Side-chain choices in a minibinder for a GIY-YIG nuclease family protein

The target is a bacterial GIY-YIG nuclease family protein.

Target sequence: MTEHNKTTAWWVYLLRCNDNSLYAGVTTDIQRRVTEHNNSKLGAKYTRARRPVSLAYLEAADNKSSACKREYQIRHLTKAKKEQLVSRYQAA

Starting binder sequence: NNLSSGERRAEIRRLEGIQRPIDARLEVLFRLALEALRAPDDRMTHIYAAQYIVLVNIDARINRRKAALQ

Every structure here is generated by computer, and every effect on binding is predicted from those structures rather than measured.

Step 1. Q: Is p.Ala33Val/p.Arg64Met harmful or helpful to the starting binder, the first template? A: Very harmful, by prediction. In the template, Ala33 on helix 1 has no lasting contact, while Arg64 on helix 2 lies against target Asn38 and Pro52. The variant cannot be placed reliably on the target, so neither the branched valine nor the lost charge can be singled out. The template stays.

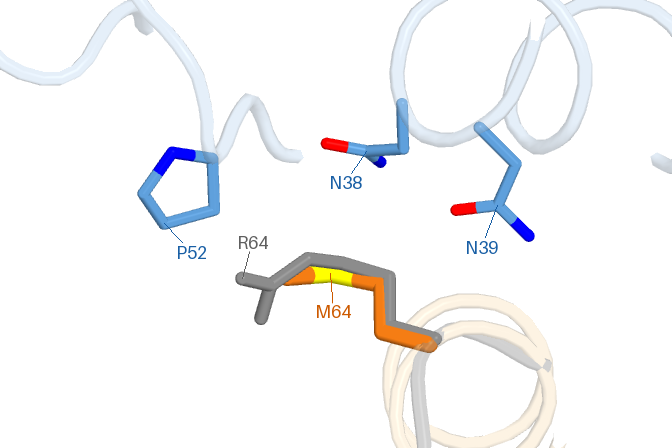
Binder p.Arg64Met, overlaid on the template's pose near target Asn38, Asn39 and Pro52, with the old side chain gray, the new one orange and target residues blue. Dashes in these pictures mark polar contacts in a single prediction; the description keeps to bonds found in a majority of the models.

Step 2. Q: Does the p.Leu26His/p.Arg64Asn variant gain or lose affinity for the target? A: It loses a great deal of predicted affinity and is dropped. Binder Leu26, on helix 1, normally rests against target Gln31. Histidine is more polar, and asparagine lacks the reach of binder Arg64, so either could loosen the fit, but no dependable binding mode emerges to confirm this.

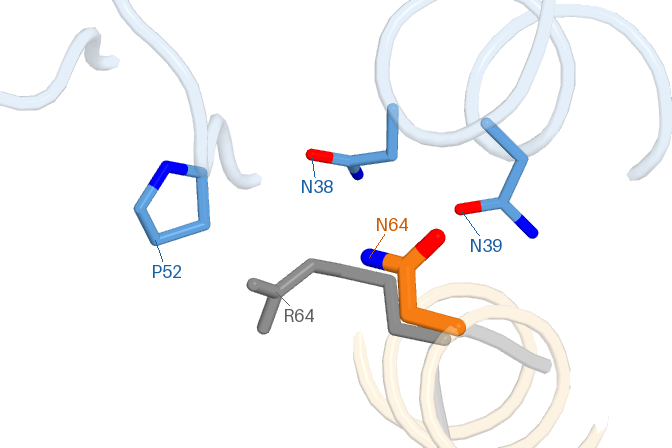
Binder p.Arg64Asn, overlaid on the template's pose beside target Asn38, Asn39 and Pro52.

Step 3. Q: Plainly, does p.Phe30Leu/p.Ala33Leu help or harm binding? A: It harms modelled binding severely, and the template stands. Binder Phe30 covers target Ala9 and Trp11, a nonpolar patch suited to a ring. The mutations remove that ring and add bulk a turn along helix 1. The surfaces may no longer match, though the variant's position is too uncertain to tell.

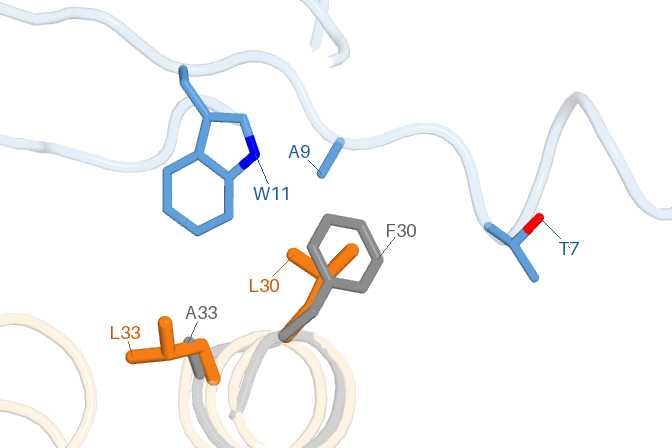
Binder p.Phe30Leu/p.Ala33Leu, superimposed on the template's pose with target Thr7, Ala9 and Trp11.

Step 4. Q: What is the call on p.Arg38Gln/p.Ala67Tyr: keep, cut, or indifferent? A: Indifferent; predicted binding is about level, so the template is unchanged. Binder position 38 has no regular partner in either form. Binder Tyr67 leans on target Asn39, which alanine only grazes. However, binder Ala50 leaves target Tyr89, and the backbone of binder Asn63 loses its hydrogen bond to target Asn39. The gain and losses may cancel.

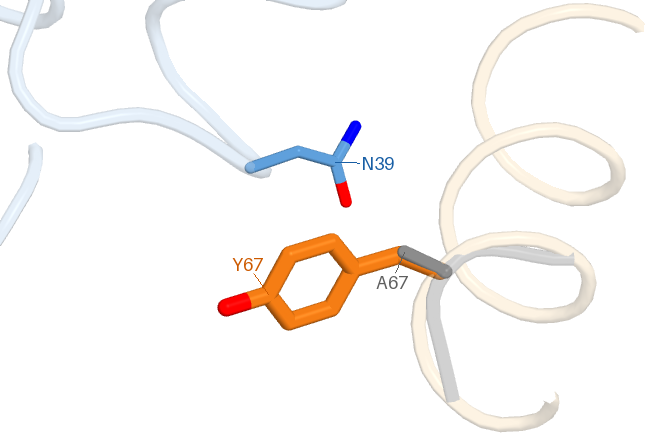
Binder p.Ala67Tyr next to target Asn39.

Step 5. Q: Is p.Leu37His/p.Asn63His harmful or helpful? A: Very helpful, the prediction suggests, and this becomes the template. Binder His37 keeps leucine's contact with target Ala60 and adds a hydrogen bond to target Asp62, an acidic loop residue suited to a histidine donor. Binder His63 still rests on target Thr35, although the hydrogen bonds to target Thr35 and Asn39 disappear. Elsewhere, binder His46 gains a hydrogen bond to the backbone of target Arg88, and binder Val56 meets target Ile30. The Asp62 bond is a plausible contributor, but neither mutation is tested alone.

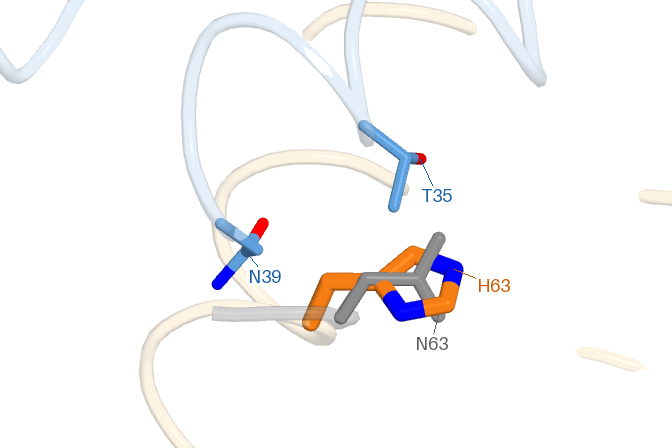
Binder p.Asn63His with target Thr35 and Asn39.

Step 6. Q: Does affinity rise or fall with p.Ala50Met/p.Asn57Glu? A: Computed affinity falls steeply, and neither mutation is kept. On helix 2, binder Ala50 sits against target Tyr89, while binder Asn57 lies along target Ser54 and Leu55 and hydrogen-bonds to the latter's backbone. A charged glutamate cannot donate a hydrogen bond as asparagine can, and methionine may crowd the tyrosine. Both are inferences, since the variant finds no convincing placement.

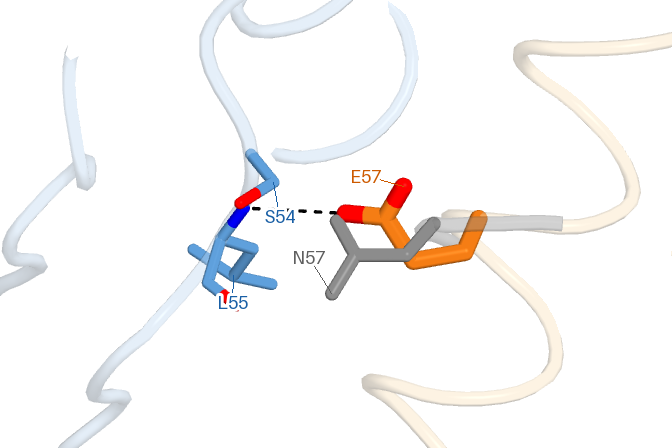
Binder p.Asn57Glu with target Ser54 and Leu55.

Step 7. Q: In plain terms, does p.His46Trp/p.Ala60Tyr help or harm? A: It harms predicted binding greatly, so the template stays. Binder Trp46 preserves histidine's contacts with target Arg88 and Tyr89. Binder Tyr60 spreads over target Val34, Thr35 and Asn38 and hydrogen-bonds to target Asn39, whereas alanine only skims that helix. Yet binder Val56 parts from target Val34, and binder Asn57 from target Ser54. Added bulk may disturb the seating of helix 2, though the contacts hardly explain so large a loss.

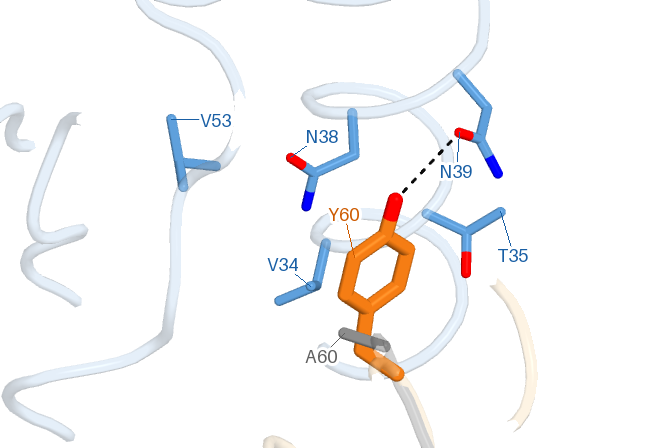
Binder p.Ala60Tyr among target Val34, Thr35, Asn38, Asn39 and Val53.

Step 8. Q: Keep, cut, or indifferent for p.Asp23His/p.Asp59Met? A: Cut; modelled binding is much worse. Binder Asp23 and Asp59 reach from different helices to hydrogen-bond with target Gln31, whose amide is a natural donor for carboxylates. Neither replacement holds a contact, and the binder adopts a different pose. One or both aspartates probably help set its orientation.

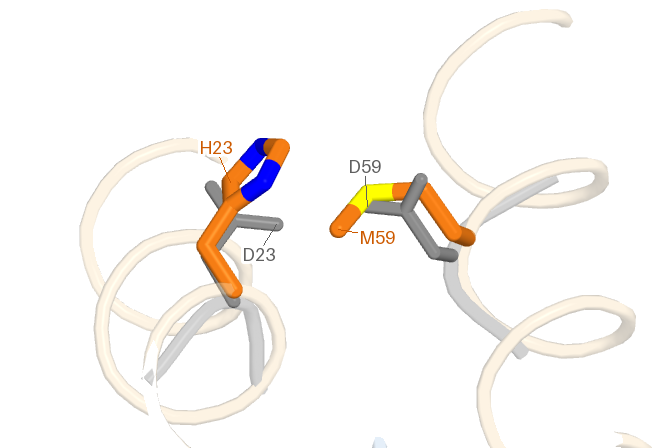
Binder p.Asp23His/p.Asp59Met, with the old binder overlaid on the new pose and no target residue near enough to draw.

Step 9. Q: Is p.Tyr52His/p.Ile53Met harmful or helpful? A: Strongly harmful, as computed, and it is set aside. Binder Tyr52 touches target Ile30 and Leu58, while binder Ile53 nestles among target Leu55, Tyr57, Leu58 and Tyr89. Flexible methionine may fill this hydrophobic site less well than branched isoleucine. With no trustworthy pose, however, the histidine could equally be responsible.

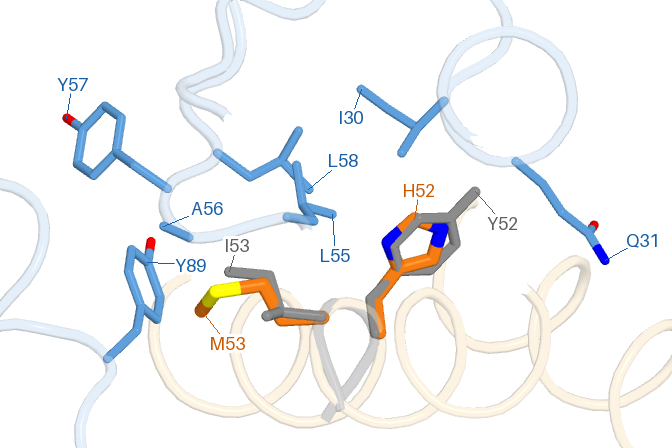
Binder p.Tyr52His/p.Ile53Met, placed on the template's pose with target Ile30, Leu55, Tyr57, Leu58 and Tyr89.

Step 10. Q: Does the p.Ala49Ile/p.Arg64Val variant gain or lose affinity? A: It gains predicted affinity and becomes the template. Binder Ile49 retains alanine's contact with target Tyr89 and extends to target Leu58. Binder Val64 still meets target Asn38 but no longer reaches target Pro52. Packing also lapses between binder His46 and target Arg88, and between binder Val56 and target Ile30. Fuller hydrophobic coverage by the isoleucine may outweigh these losses, although its effect is not isolated.

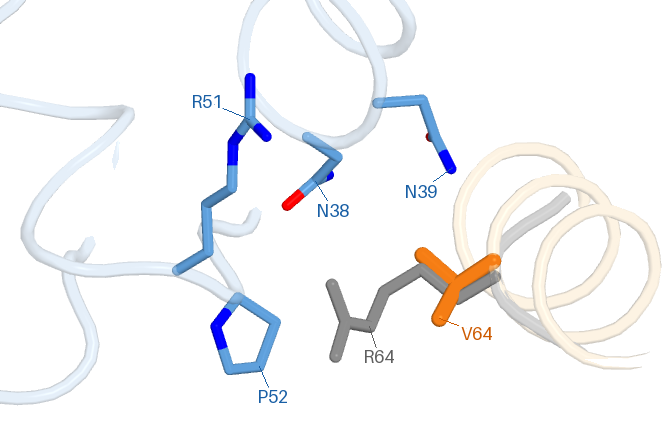
Binder p.Arg64Val near target Asn38, Asn39, Arg51 and Pro52.

Step 11. Q: Put simply, does p.Arg31Thr/p.His46Ile help or harm binding? A: It is predicted to do serious harm, and the template holds. Binder Arg31 has no persistent partner on the target, and binder His46 rests on target Tyr89. Both replacements branch close to the backbone, which might strain the helices or their packing. The variant has no reliable pose, so contacts cannot settle the cause.

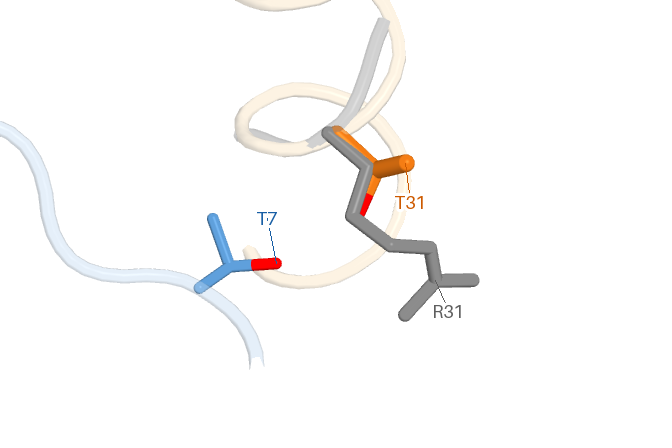
Binder p.Arg31Thr, superimposed on the template's pose near target Thr7.

Step 12. Q: What is the call on p.Val56Glu/p.Val64His: keep, cut, or indifferent? A: Cut; expected binding drops sharply. Binder Val56 fits against the nonpolar target Val34 and Leu55. Glutamate keeps the leucine contact but trades the valine for target Gln31, against which binder Asp59 stops packing. Binder His64 gives up target Asn38 and merely brushes target Asn39. A charge on a greasy patch is a likely cost, possibly compounded by the histidine's loose fit.

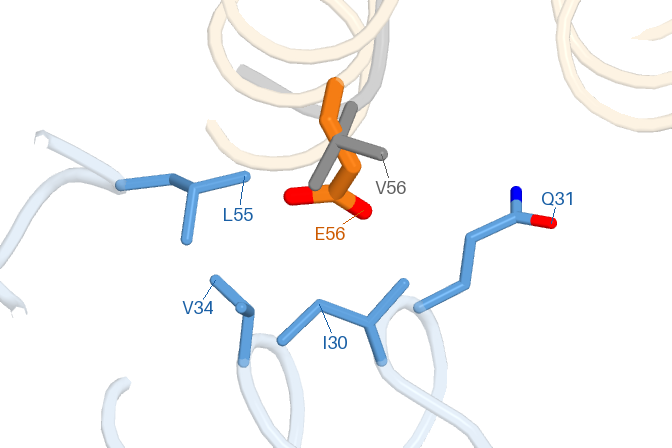
Binder p.Val56Glu with target Ile30, Gln31, Val34 and Leu55.

Step 13. Q: Is p.Phe30Gln/p.Ile49Phe harmful or helpful? A: Neither, apparently; predicted binding is similar, and the template remains. Binder Gln30 keeps target Trp11 but releases target Ala9. Binder Phe49 stays on target Tyr89 and exchanges target Leu58 for Trp11 and Glu59. Binder His46 and Val56 recover the packing lost in step 10, while binder His37 loses its hydrogen bond to target Asp62. A ring arriving at the tryptophan from helix 2 may compensate for the one removed from helix 1.

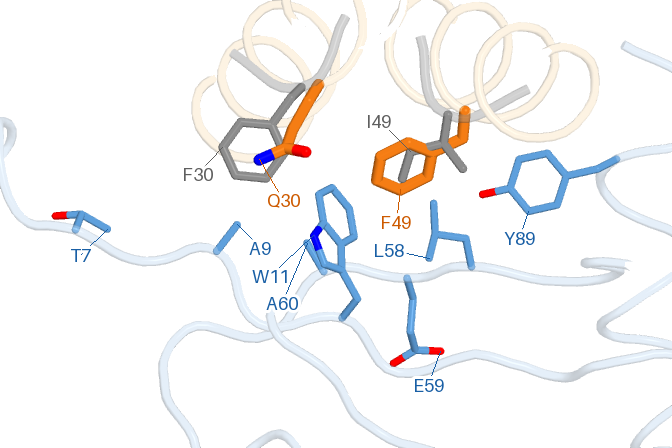
Binder p.Phe30Gln/p.Ile49Phe around target Ala9, Trp11, Leu58, Glu59 and Tyr89.

Step 14. Q: Is affinity gained or lost with p.Tyr52Thr/p.Val64Arg? A: Gained, by prediction, and both mutations enter the template. The smaller binder Thr52 keeps target Leu58 and vacates target Ile30, which binder Phe30 picks up while leaving target Ala9. The restored binder Arg64 lies along target Asn38 and Pro52 and now hydrogen-bonds to that asparagine's backbone, a job suited to a long donor. The backbone of binder His63 also bonds to target Asn39. Less bulk at position 52 may let the helices settle differently, but the credit cannot be divided.

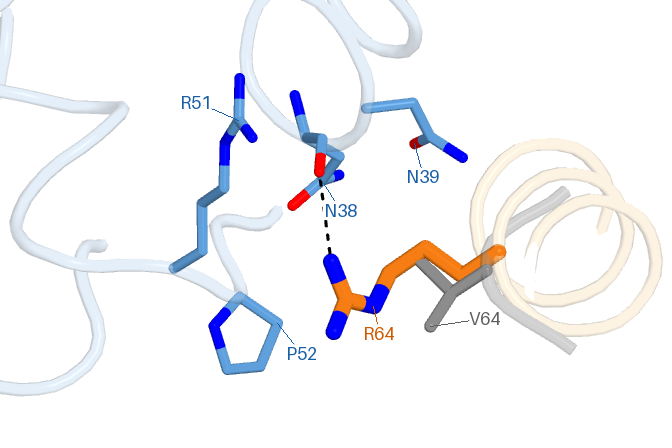
Binder p.Val64Arg beside target Asn38, Asn39, Arg51 and Pro52.

Step 15. Q: Plainly, does p.Asn57Tyr/p.Ala67Leu help or harm? A: It harms computed binding badly and is not carried forward. No credible pose remains. Binder Ala67 only grazes target Asn39, and that position accepts tyrosine in step 4, so suspicion falls on losing binder Asn57. A bulky ring is unlikely to reproduce its close fit to target Ser54 and its hydrogen bond to the backbone of target Leu55.

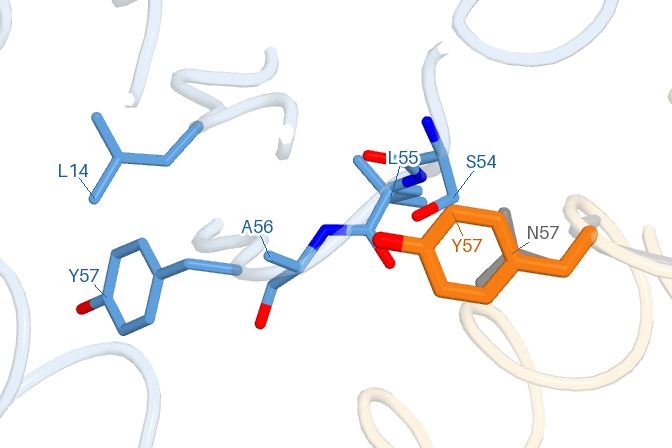
Binder p.Asn57Tyr, overlaid on the template's pose by target Leu14, Ser54, Leu55, Ala56 and Tyr57.

Step 16. Q: For p.Leu34Trp/p.Asp59His, is it keep, cut, or indifferent? A: Cut; predicted binding is far weaker. Binder Leu34 lies on target Ala9 and Trp11, and binder Asp59 hydrogen-bonds to target Gln31, but neither replacement stays in touch with the target. The pose shifts, costing binder His63 its bond to target Asn39 and binder Arg64 its packing on target Asn38. An oversized tryptophan, the missing carboxylate or both could cause the movement.

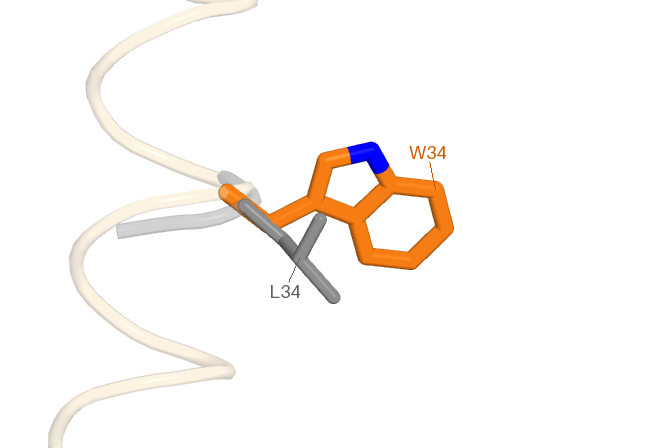
Binder p.Leu34Trp, with the old binder superimposed on the new pose and no target residue within drawing range.

Step 17. Q: Is p.Thr52Met/p.Ile53Arg harmful or helpful? A: Very harmful, as modelled, and the template is retained. Binder Thr52 and Ile53 both touch target Leu58, with the isoleucine also meeting target Leu55, Tyr57 and Tyr89. Arginine would bring a long, charged side chain into this hydrophobic cluster. That seems the likelier problem, though the variant's placement is unresolved and methionine may contribute.

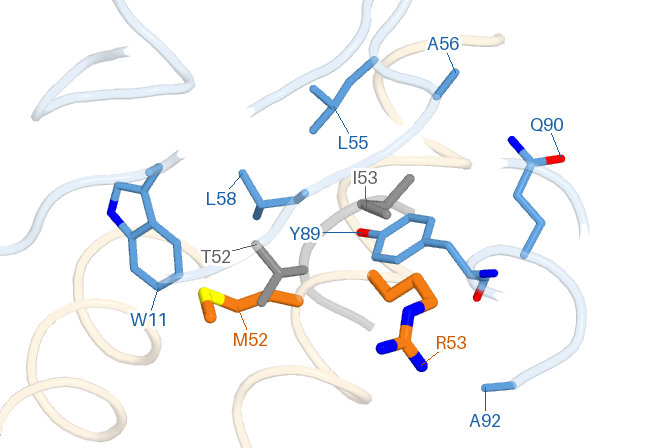
Binder p.Thr52Met/p.Ile53Arg near target Trp11, Leu55, Leu58 and Tyr89.

Step 18. Q: Does the p.Ile53Phe/p.Asp59Gln variant gain or lose affinity? A: It loses much of its predicted affinity, and the template stays. No well-defined complex forms in the model. Phenylalanine is hydrophobic but may be too broad for the site between target Leu55 and Tyr89, while glutamine removes the binder's charge facing target Gln31. Either could account for the loss.

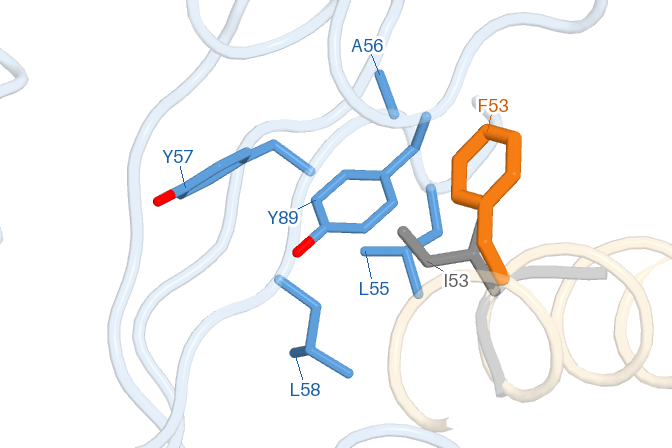
Binder p.Ile53Phe, placed on the template's pose with target Leu55, Ala56, Tyr57, Leu58 and Tyr89.

The best design overall is the template from step 14, with far better predicted binding than the start. It carries p.Leu37His/p.Ala49Ile/p.Tyr52Thr/p.Asn63His, position 64 having returned to arginine.

Final binder sequence: NNLSSGERRAEIRRLEGIQRPIDARLEVLFRLALEAHRAPDDRMTHIYIAQTIVLVNIDARIHRRKAALQ

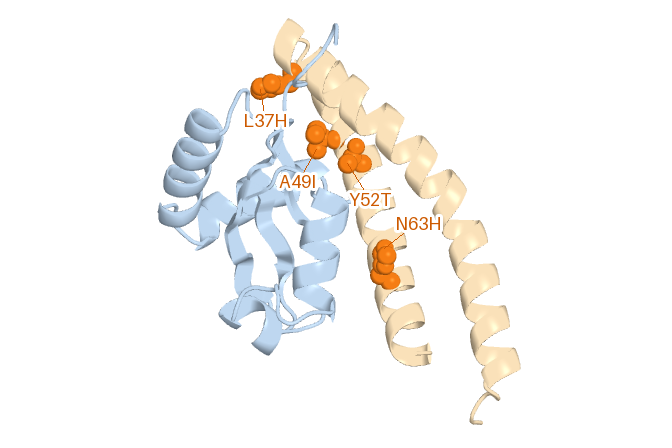
The whole final complex, with the target pale blue, the binder pale orange and side chains that differ from the start shown as orange spheres.

For this target, the predictions favor a compact aliphatic core on helix 2: binder Ile53 among target Leu55, Tyr57, Leu58 and Tyr89, binder Ile49 on target Leu58 and Tyr89, and binder Val56 on target Val34 and Leu55. Threonine suffices at binder position 52. From helix 1, binder Phe30, Ala33 and Leu34 supply nonpolar cover for target Trp11.

Around that core, they favor well-placed hydrogen-bonding groups: binder Asp23 and Asp59 for target Gln31, binder Asn57 for the backbone of target Leu55, and binder His37 for target Asp62. Binder His63 and Arg64 engage target Thr35, Asn38 and Asn39, although valine is workable at 64 alongside Ile49.

They disfavor charge at binder positions 53 and 56, large rings at 34, 53 and 60, and replacing binder Asn57 or Asp59. Because every step pairs its mutations, these preferences are inferences about individual positions. Extra contacts do not assure better predicted binding, especially when neighboring residues lose theirs.